# Fitting a minibinder to a winged helix-turn-helix regulator

How can a binder cover exposed hydrophobic side chains while satisfying the lysines and polar groups among them? That is the problem posed by this site on a winged helix-turn-helix transcriptional regulator from Bacteroidota. All structures and binding changes here are predicted, not measured.

Target: MSEKRSECPISQCLEIWGDKWSLLIIRDLSLNKMCTYGDFLKSEEKIATNILASRLKKLSENGIIEKLPNPQNKLKSFYRLTEKGTDLQPILTKMLLWADKYLEHNKKELVKKIRSMGN

Starting binder: SEQARRALRALKKAREAYEKYKESGSEEDKNAWLNALANLLDYFMDYYGKEEGLSPKEVKELRSEIRLNFEMYPPEQVMELLDEMERRLQ

Predicted starting complex, target first:
Amino acid sequence: MSEKRSECPISQCLEIWGDKWSLLIIRDLSLNKMCTYGDFLKSEEKIATNILASRLKKLSENGIIEKLPNPQNKLKSFYRLTEKGTDLQPILTKMLLWADKYLEHNKKELVKKIRSMGN
Amino acid sequence: SEQARRALRALKKAREAYEKYKESGSEEDKNAWLNALANLLDYFMDYYGKEEGLSPKEVKELRSEIRLNFEMYPPEQVMELLDEMERRLQ
């Protein structure tokens, strides 16, 4: 979708990262400073290649992630959060706090690790 | 090998399509260039997957990664990627 639905800032944020996959990509990059394309494909949620490619492109076009060259294999790239992307980490932390309060049984070790991303 | 020669011909066509697009700036020439890149990737993966002993899953994943790189890189960086692909075909 190439047009804004509204001028509401929350709506504009959702156009960028409000799908089922974008914040999970940001989660993985928050847990592992850098990820390869293959690292994202190994996530428990099992994202398909076409969806992953689409989401990485959108996040990059919006300045949230960046590609870095892989000096060991120039056919491939690494991905990491930009400063703009890192600013989404407190939002993930608030999602975890909400989930901890209202959803059953979460992995406390993962929650603890993700909470540390705000430091 | 014959797969390598096919990939090299496709690579030459992709470079030629880029030069035409660079001169014209037209959407038609941009699409022709993108199509030439897609064809190159198919031939390259036929060669490279066998040469490196990649499984079908690994071929599919690497193909999707390189395709994304073609889409995301600015043109000059795409041409650098073509240079790397050429080195691996030789």

Each step mutates the template, the best binder so far, and is judged against it.

## Step 1: E61F+S64M

Problem: In binder helix 3, E61 packs on target L41, while S64 hydrogen-bonds to target Y37 and touches T49. How does E61F+S64M affect binding?

Solution: Negatively, and greatly so, in the prediction. No reliable pose emerges. Added bulk or the lost hydroxyl could be responsible.

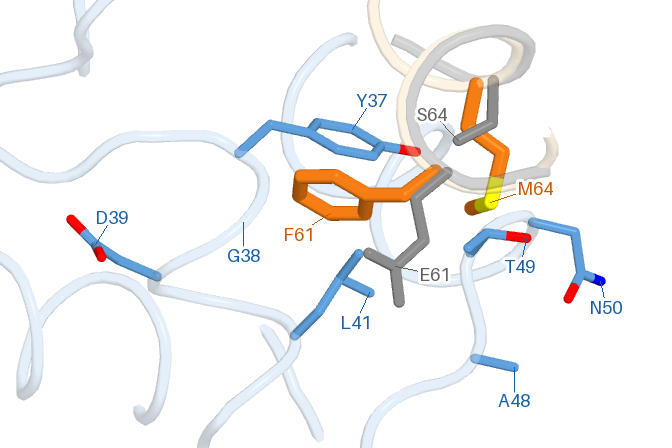
E61F+S64M on the template's pose near target Y37, L41 and T49, with old side chains gray, new ones orange and target residues blue. The close-ups each come from a single predicted structure, whose polar contacts are dashed; the discussion ignores those that don't recur across predictions.

## Step 2: Q77R

Problem: Q77, in helix 4, has no steady target contact. Would Q77R hurt binding?

Solution: No, it should help. The arginine grazes target P69, while binder L62 leaves target K76. Such light contact hardly explains the gain. This becomes the template.

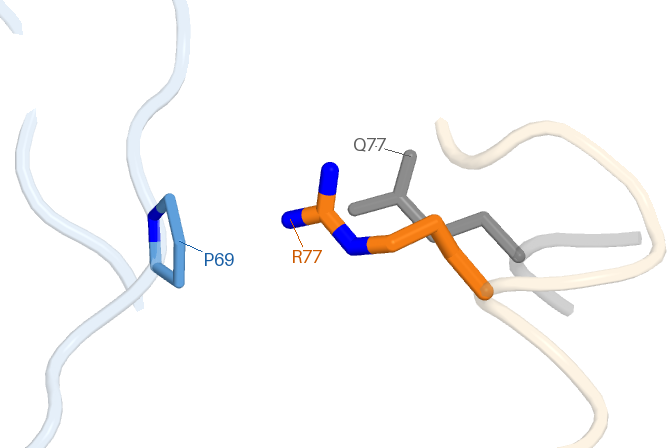
Q77R beside target P69.

## Step 3: A38N+D46E+Y73G

Problem: A38 and D46, in helix 2, make no steady target contact. Loop residue Y73 packs on target K67 and hydrogen-bonds to S77. Does A38N+D46E+Y73G enhance binding?

Solution: No, predicted binding falls sharply. Without a dependable pose, no single mutation can be blamed.

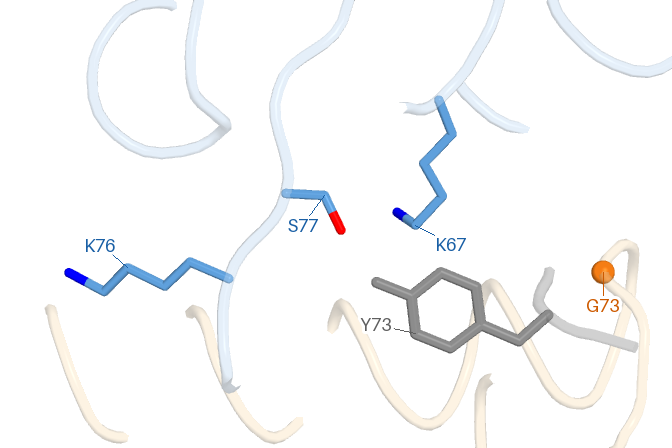
Y73G on the template's pose near target K67 and S77.

## Step 4: L81A

Problem: L81, in helix 4, packs on target L75. Does L81A give the target a stronger partner?

Solution: No, a weaker one is expected. Alanine only brushes target K74 and L75. Binder Y48 also loses target L75, and binder R88 its hydrogen bond to target N73, suggesting looser packing around this loop.

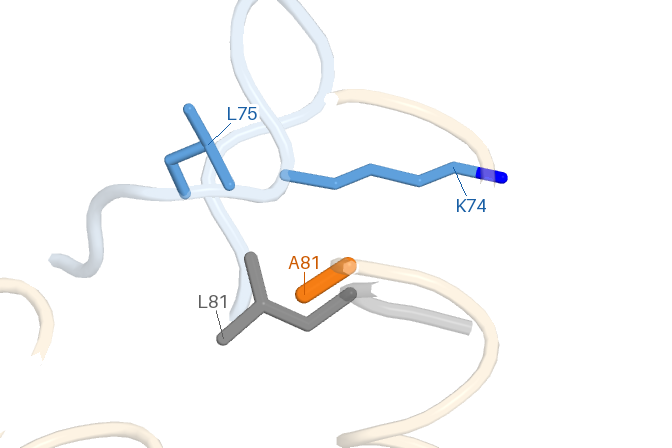
L81A beside target K74 and L75.

## Step 5: E61Q+Y73F+L81M

Problem: Binder E61 touches target L41, Y73 engages target K67 and S77, and L81 meets target L75. Is E61Q+Y73F+L81M deleterious?

Solution: Yes, severely, as modelled. No trustworthy pose remains. These modest changes remove a charge, a hydroxyl and a branch, but their effects cannot be separated.

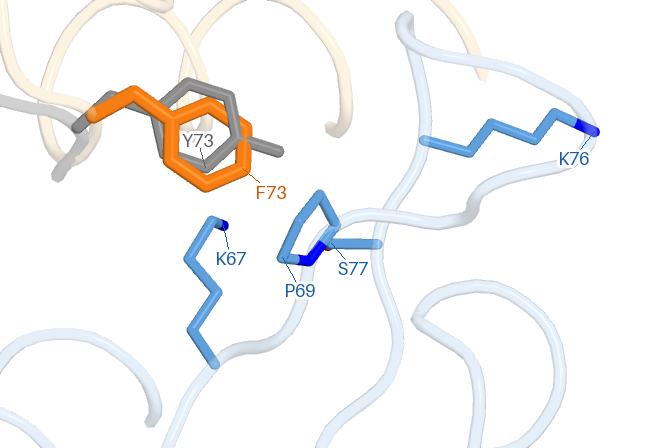
Y73F near target K67 and S77.

## Step 6: Y73G

Problem: Binder Y73 lies against target K67 and hydrogen-bonds to S77. What does Y73G alone do to the complex's strength?

Solution: Nothing notable is predicted, and the template stays. Glycine scarcely reaches target K67. Binder L62 regains target K76, while binder N69 loses a hydrogen bond to target L75 and binder E71 its salt bridge to target K57. The ring seems dispensable.

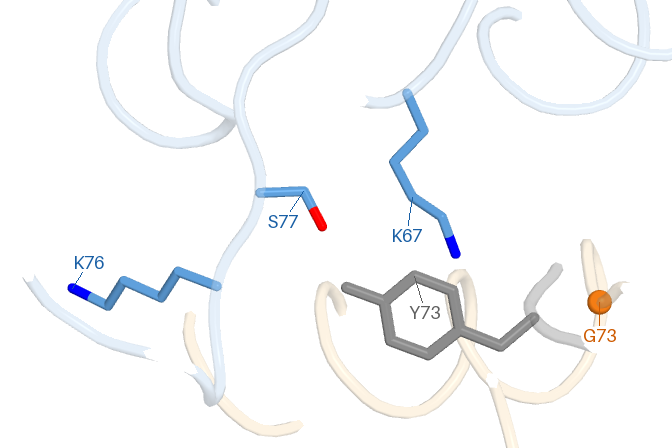
Y73G near target K67 and S77.

## Step 7: E61L+E65M+L68Y

Problem: In helix 3, E61 touches target L41. E65 packs on target Y37 and K76 and bonds to S77's backbone. L68 rests on target Y37, A53 and L56. What is the effect of E61L+E65M+L68Y?

Solution: Strongly negative, by prediction, with no convincing pose. Tyrosine may crowd the hydrophobic patch, or losing two acids may matter on this lysine-rich face.

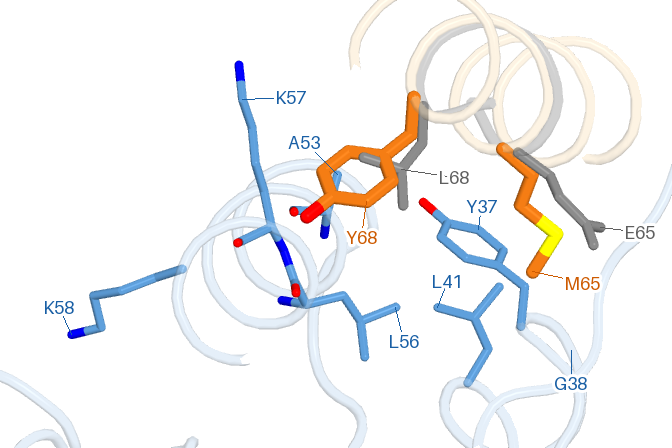
L68Y+E65M on the template's pose near target Y37, A53 and L56.

## Step 8: E65D

Problem: Binder E65 spans target Y37, K76 and the S77 backbone. Would E65D hurt?

Solution: Yes, it is predicted to hurt. Aspartate keeps target Y37, bonds to S77 and forms a salt bridge with K67. However, binder S64 and N69 lose hydrogen bonds to target Y37 and L75, respectively. The shorter chain probably shifts its neighbours.

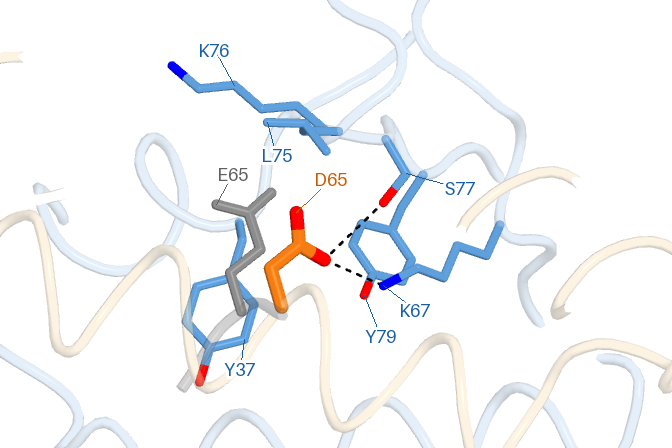
E65D among target Y37, K67 and S77.

## Step 9: N69V

Problem: N69, in helix 3, hydrogen-bonds to target K67, S77 and the L75 backbone. Does N69V enhance binding?

Solution: No, it greatly reduces modelled binding. The pose changes, placing valine against target K107. Valine's side chain cannot hydrogen-bond, so the amide probably anchored the original arrangement.

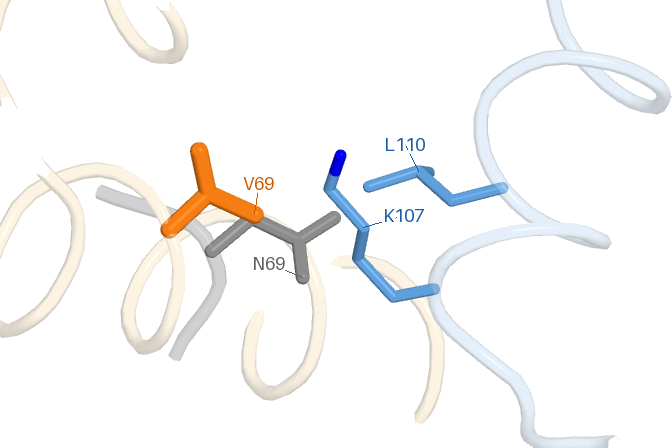
N69V near target K107 and L110, with the template overlaid.

## Step 10: A38N+Y73G+L81A

Problem: Binder A38 has no steady contact, Y73 engages target K67 and S77, and L81 packs on target L75. Does A38N+Y73G+L81A make a stronger partner?

Solution: Yes, a stronger one is predicted, and it becomes the template. N38 makes no steady contact, and A81 skims target K74 and L75. The backbones of binder G73 and N69 now bond to target K67, and binder M72 gains target Y79. Closer backbone approach may explain this, but the credit is collective: alone, Y73G is neutral and L81A unfavorable.

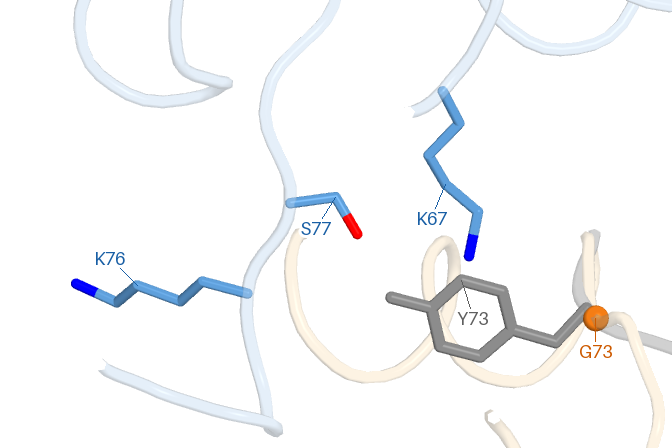
Y73G near target K67 and S77.

## Step 11: F70L+E71D

Problem: In helix 3, F70 has no steady target contact and E71 only grazes target K57. Is F70L+E71D deleterious?

Solution: No, it is computed to be advantageous and is carried forward. D71 forms a salt bridge with target K57, while L70 stays off the target. The shorter acid may be better placed, though leucine could contribute indirectly.

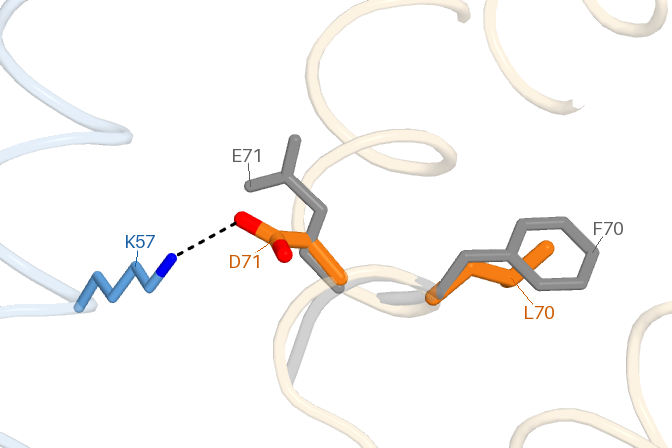
F70L+E71D near target K57.

## Step 12: E16K+D71E

Problem: E16, in helix 1, lacks steady target contact, and binder D71 pairs with target K57. What does E16K+D71E do to the complex?

Solution: It weakens it greatly, in the model. K16 gains no contact and E71 keeps the salt bridge. Binder M72 moves from target Y79 to K57, and binder G73 loses its bond to target K67. A salt bridge alone seems insufficient.

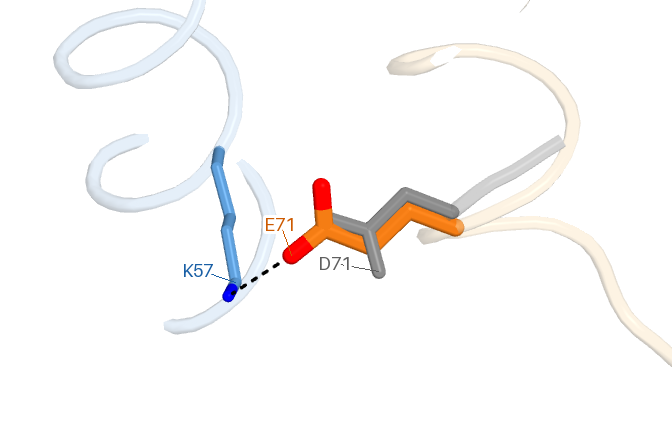
D71E beside target K57.

## Step 13: L37S+D71E

Problem: L37, in helix 2, has no steady target contact, while binder D71 bridges to target K57. What is the effect of L37S+D71E?

Solution: A large negative one is predicted. Neither new residue holds the target, and binder M72 and G73 suffer the same changes as in step 12. The longer acid is a suspect, though serine might also destabilize the fold.

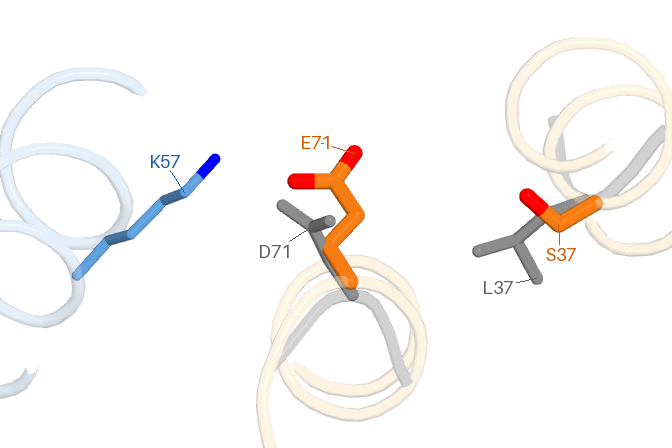
L37S+D71E near target K57.

## Step 14: R67M+D71E+E84G

Problem: Binder R67, in helix 3, has no steady contact, D71 pairs with target K57, and helix 4's E84 packs on target K74 and L75. Would R67M+D71E+E84G hurt?

Solution: Yes, it should hurt badly. M67 adds no contact, E71 retains the salt bridge, and G84 just grazes target L75. Binder M72 and G73 again lose target Y79 and K67. Either D71E or E84G could plausibly contribute.

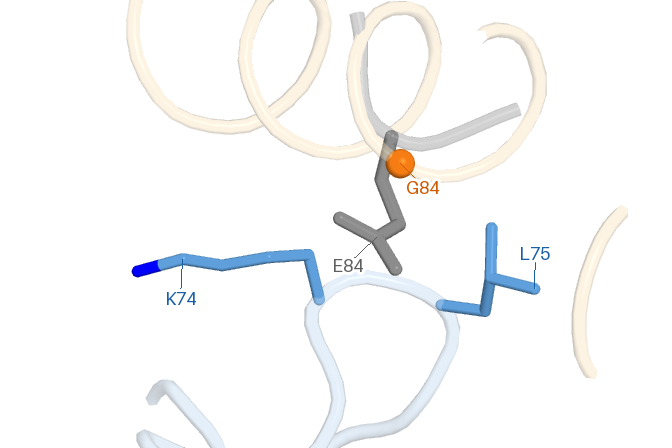
E84G near target K74 and L75.

## Step 15: D46E

Problem: Binder D46 makes no steady target contact. Does D46E enhance binding?

Solution: No, it reduces predicted binding. Glutamate makes no contact either, so the interface offers no explanation. This mutation may also have contributed to step 3's loss.

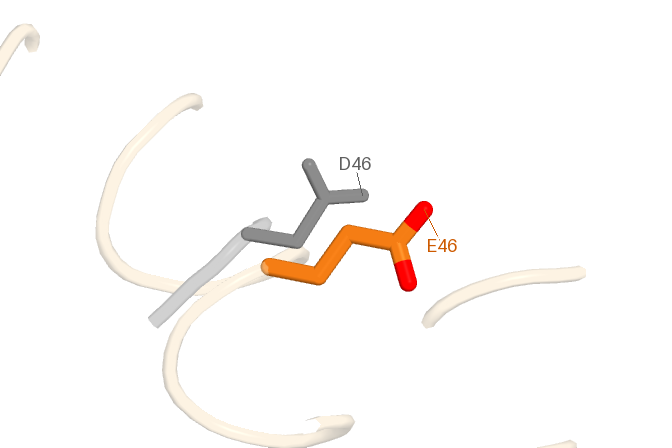
D46E, with no target residue close enough to draw.

## Step 16: E84G

Problem: Binder E84 lies against target K74 and L75. Does E84G alone yield a stronger partner?

Solution: No, a much weaker one is expected. Glycine hardly meets either residue and may loosen helix 4. Binder M72 and G73 lose target Y79 and K67 even with D71 present, so that pattern is not specific to D71E.

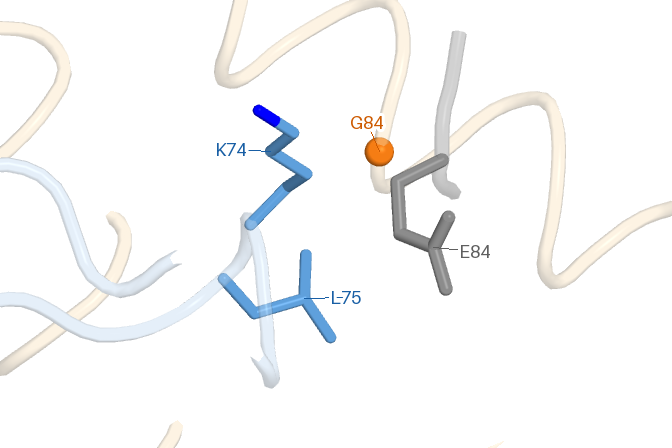
E84G beside target K74 and L75.

## Step 17: K60F+E65A+N69S

Problem: In helix 3, K60 brushes target T49, E65 packs on target Y37 and K76, and N69 bonds to target K67, L75 and S77. Is K60F+E65A+N69S deleterious?

Solution: Yes, heavily, by prediction. No credible pose is found. Shortening two positions already sensitive to mutation is a likely cause, although K60F may contribute.

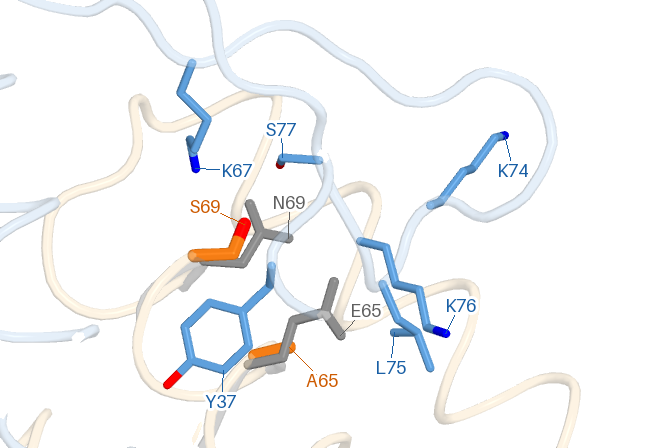
E65A+N69S on the template's pose near target Y37, K67 and S77.

## The final design

The best design, from step 11, carries A38N+F70L+E71D+Y73G+Q77R+L81A. Its interface is confidently modelled, and it is predicted to bind far better than the start.

Final binder: SEQARRALRALKKAREAYEKYKESGSEEDKNAWLNALNNLLDYFMDYYGKEEGLSPKEVKELRSEIRLNLDMGPPERVMEALDEMERRLQ

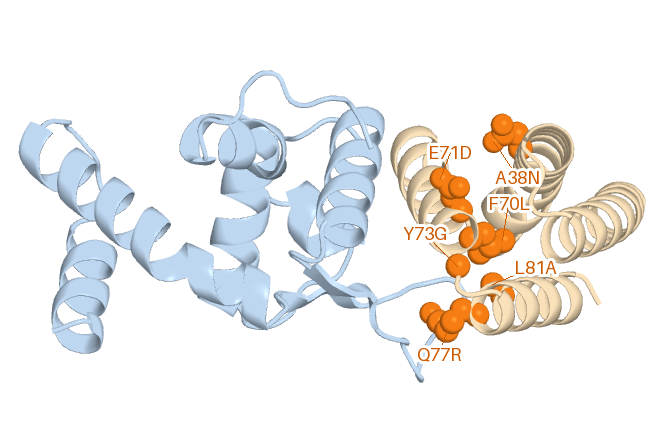
The final complex, with the target pale blue, the binder pale orange and changed side chains as orange spheres.

## What this target wants

The predictions favor a helix 3 that combines packing with well-placed polar groups. Binder N69 supplies an amide for target K67, L75 and S77, and E65 the length to reach target Y37 and K76. Binder D71 offers a short acid to target K57, and M72 a flexible hydrophobe to target K67 and Y79. Binder E61, S64 and L68 cover the patch around target Y37, L41 and L56, though none is tested alone.

Around target L75, the models favor hydrophobic cover from binder F44, I66 and M85, along with the long side chains of E84 and R88. Binder R77 reaches target P69. Small residues at binder positions 73 and 81 are favored only in combination, together with N38.

The predictions argue against valine at binder position 69, aspartate at 65, glycine at 84 and glutamate at 46. Combinations that replace E61 or lengthen D71 also fare poorly, although neither change is isolated.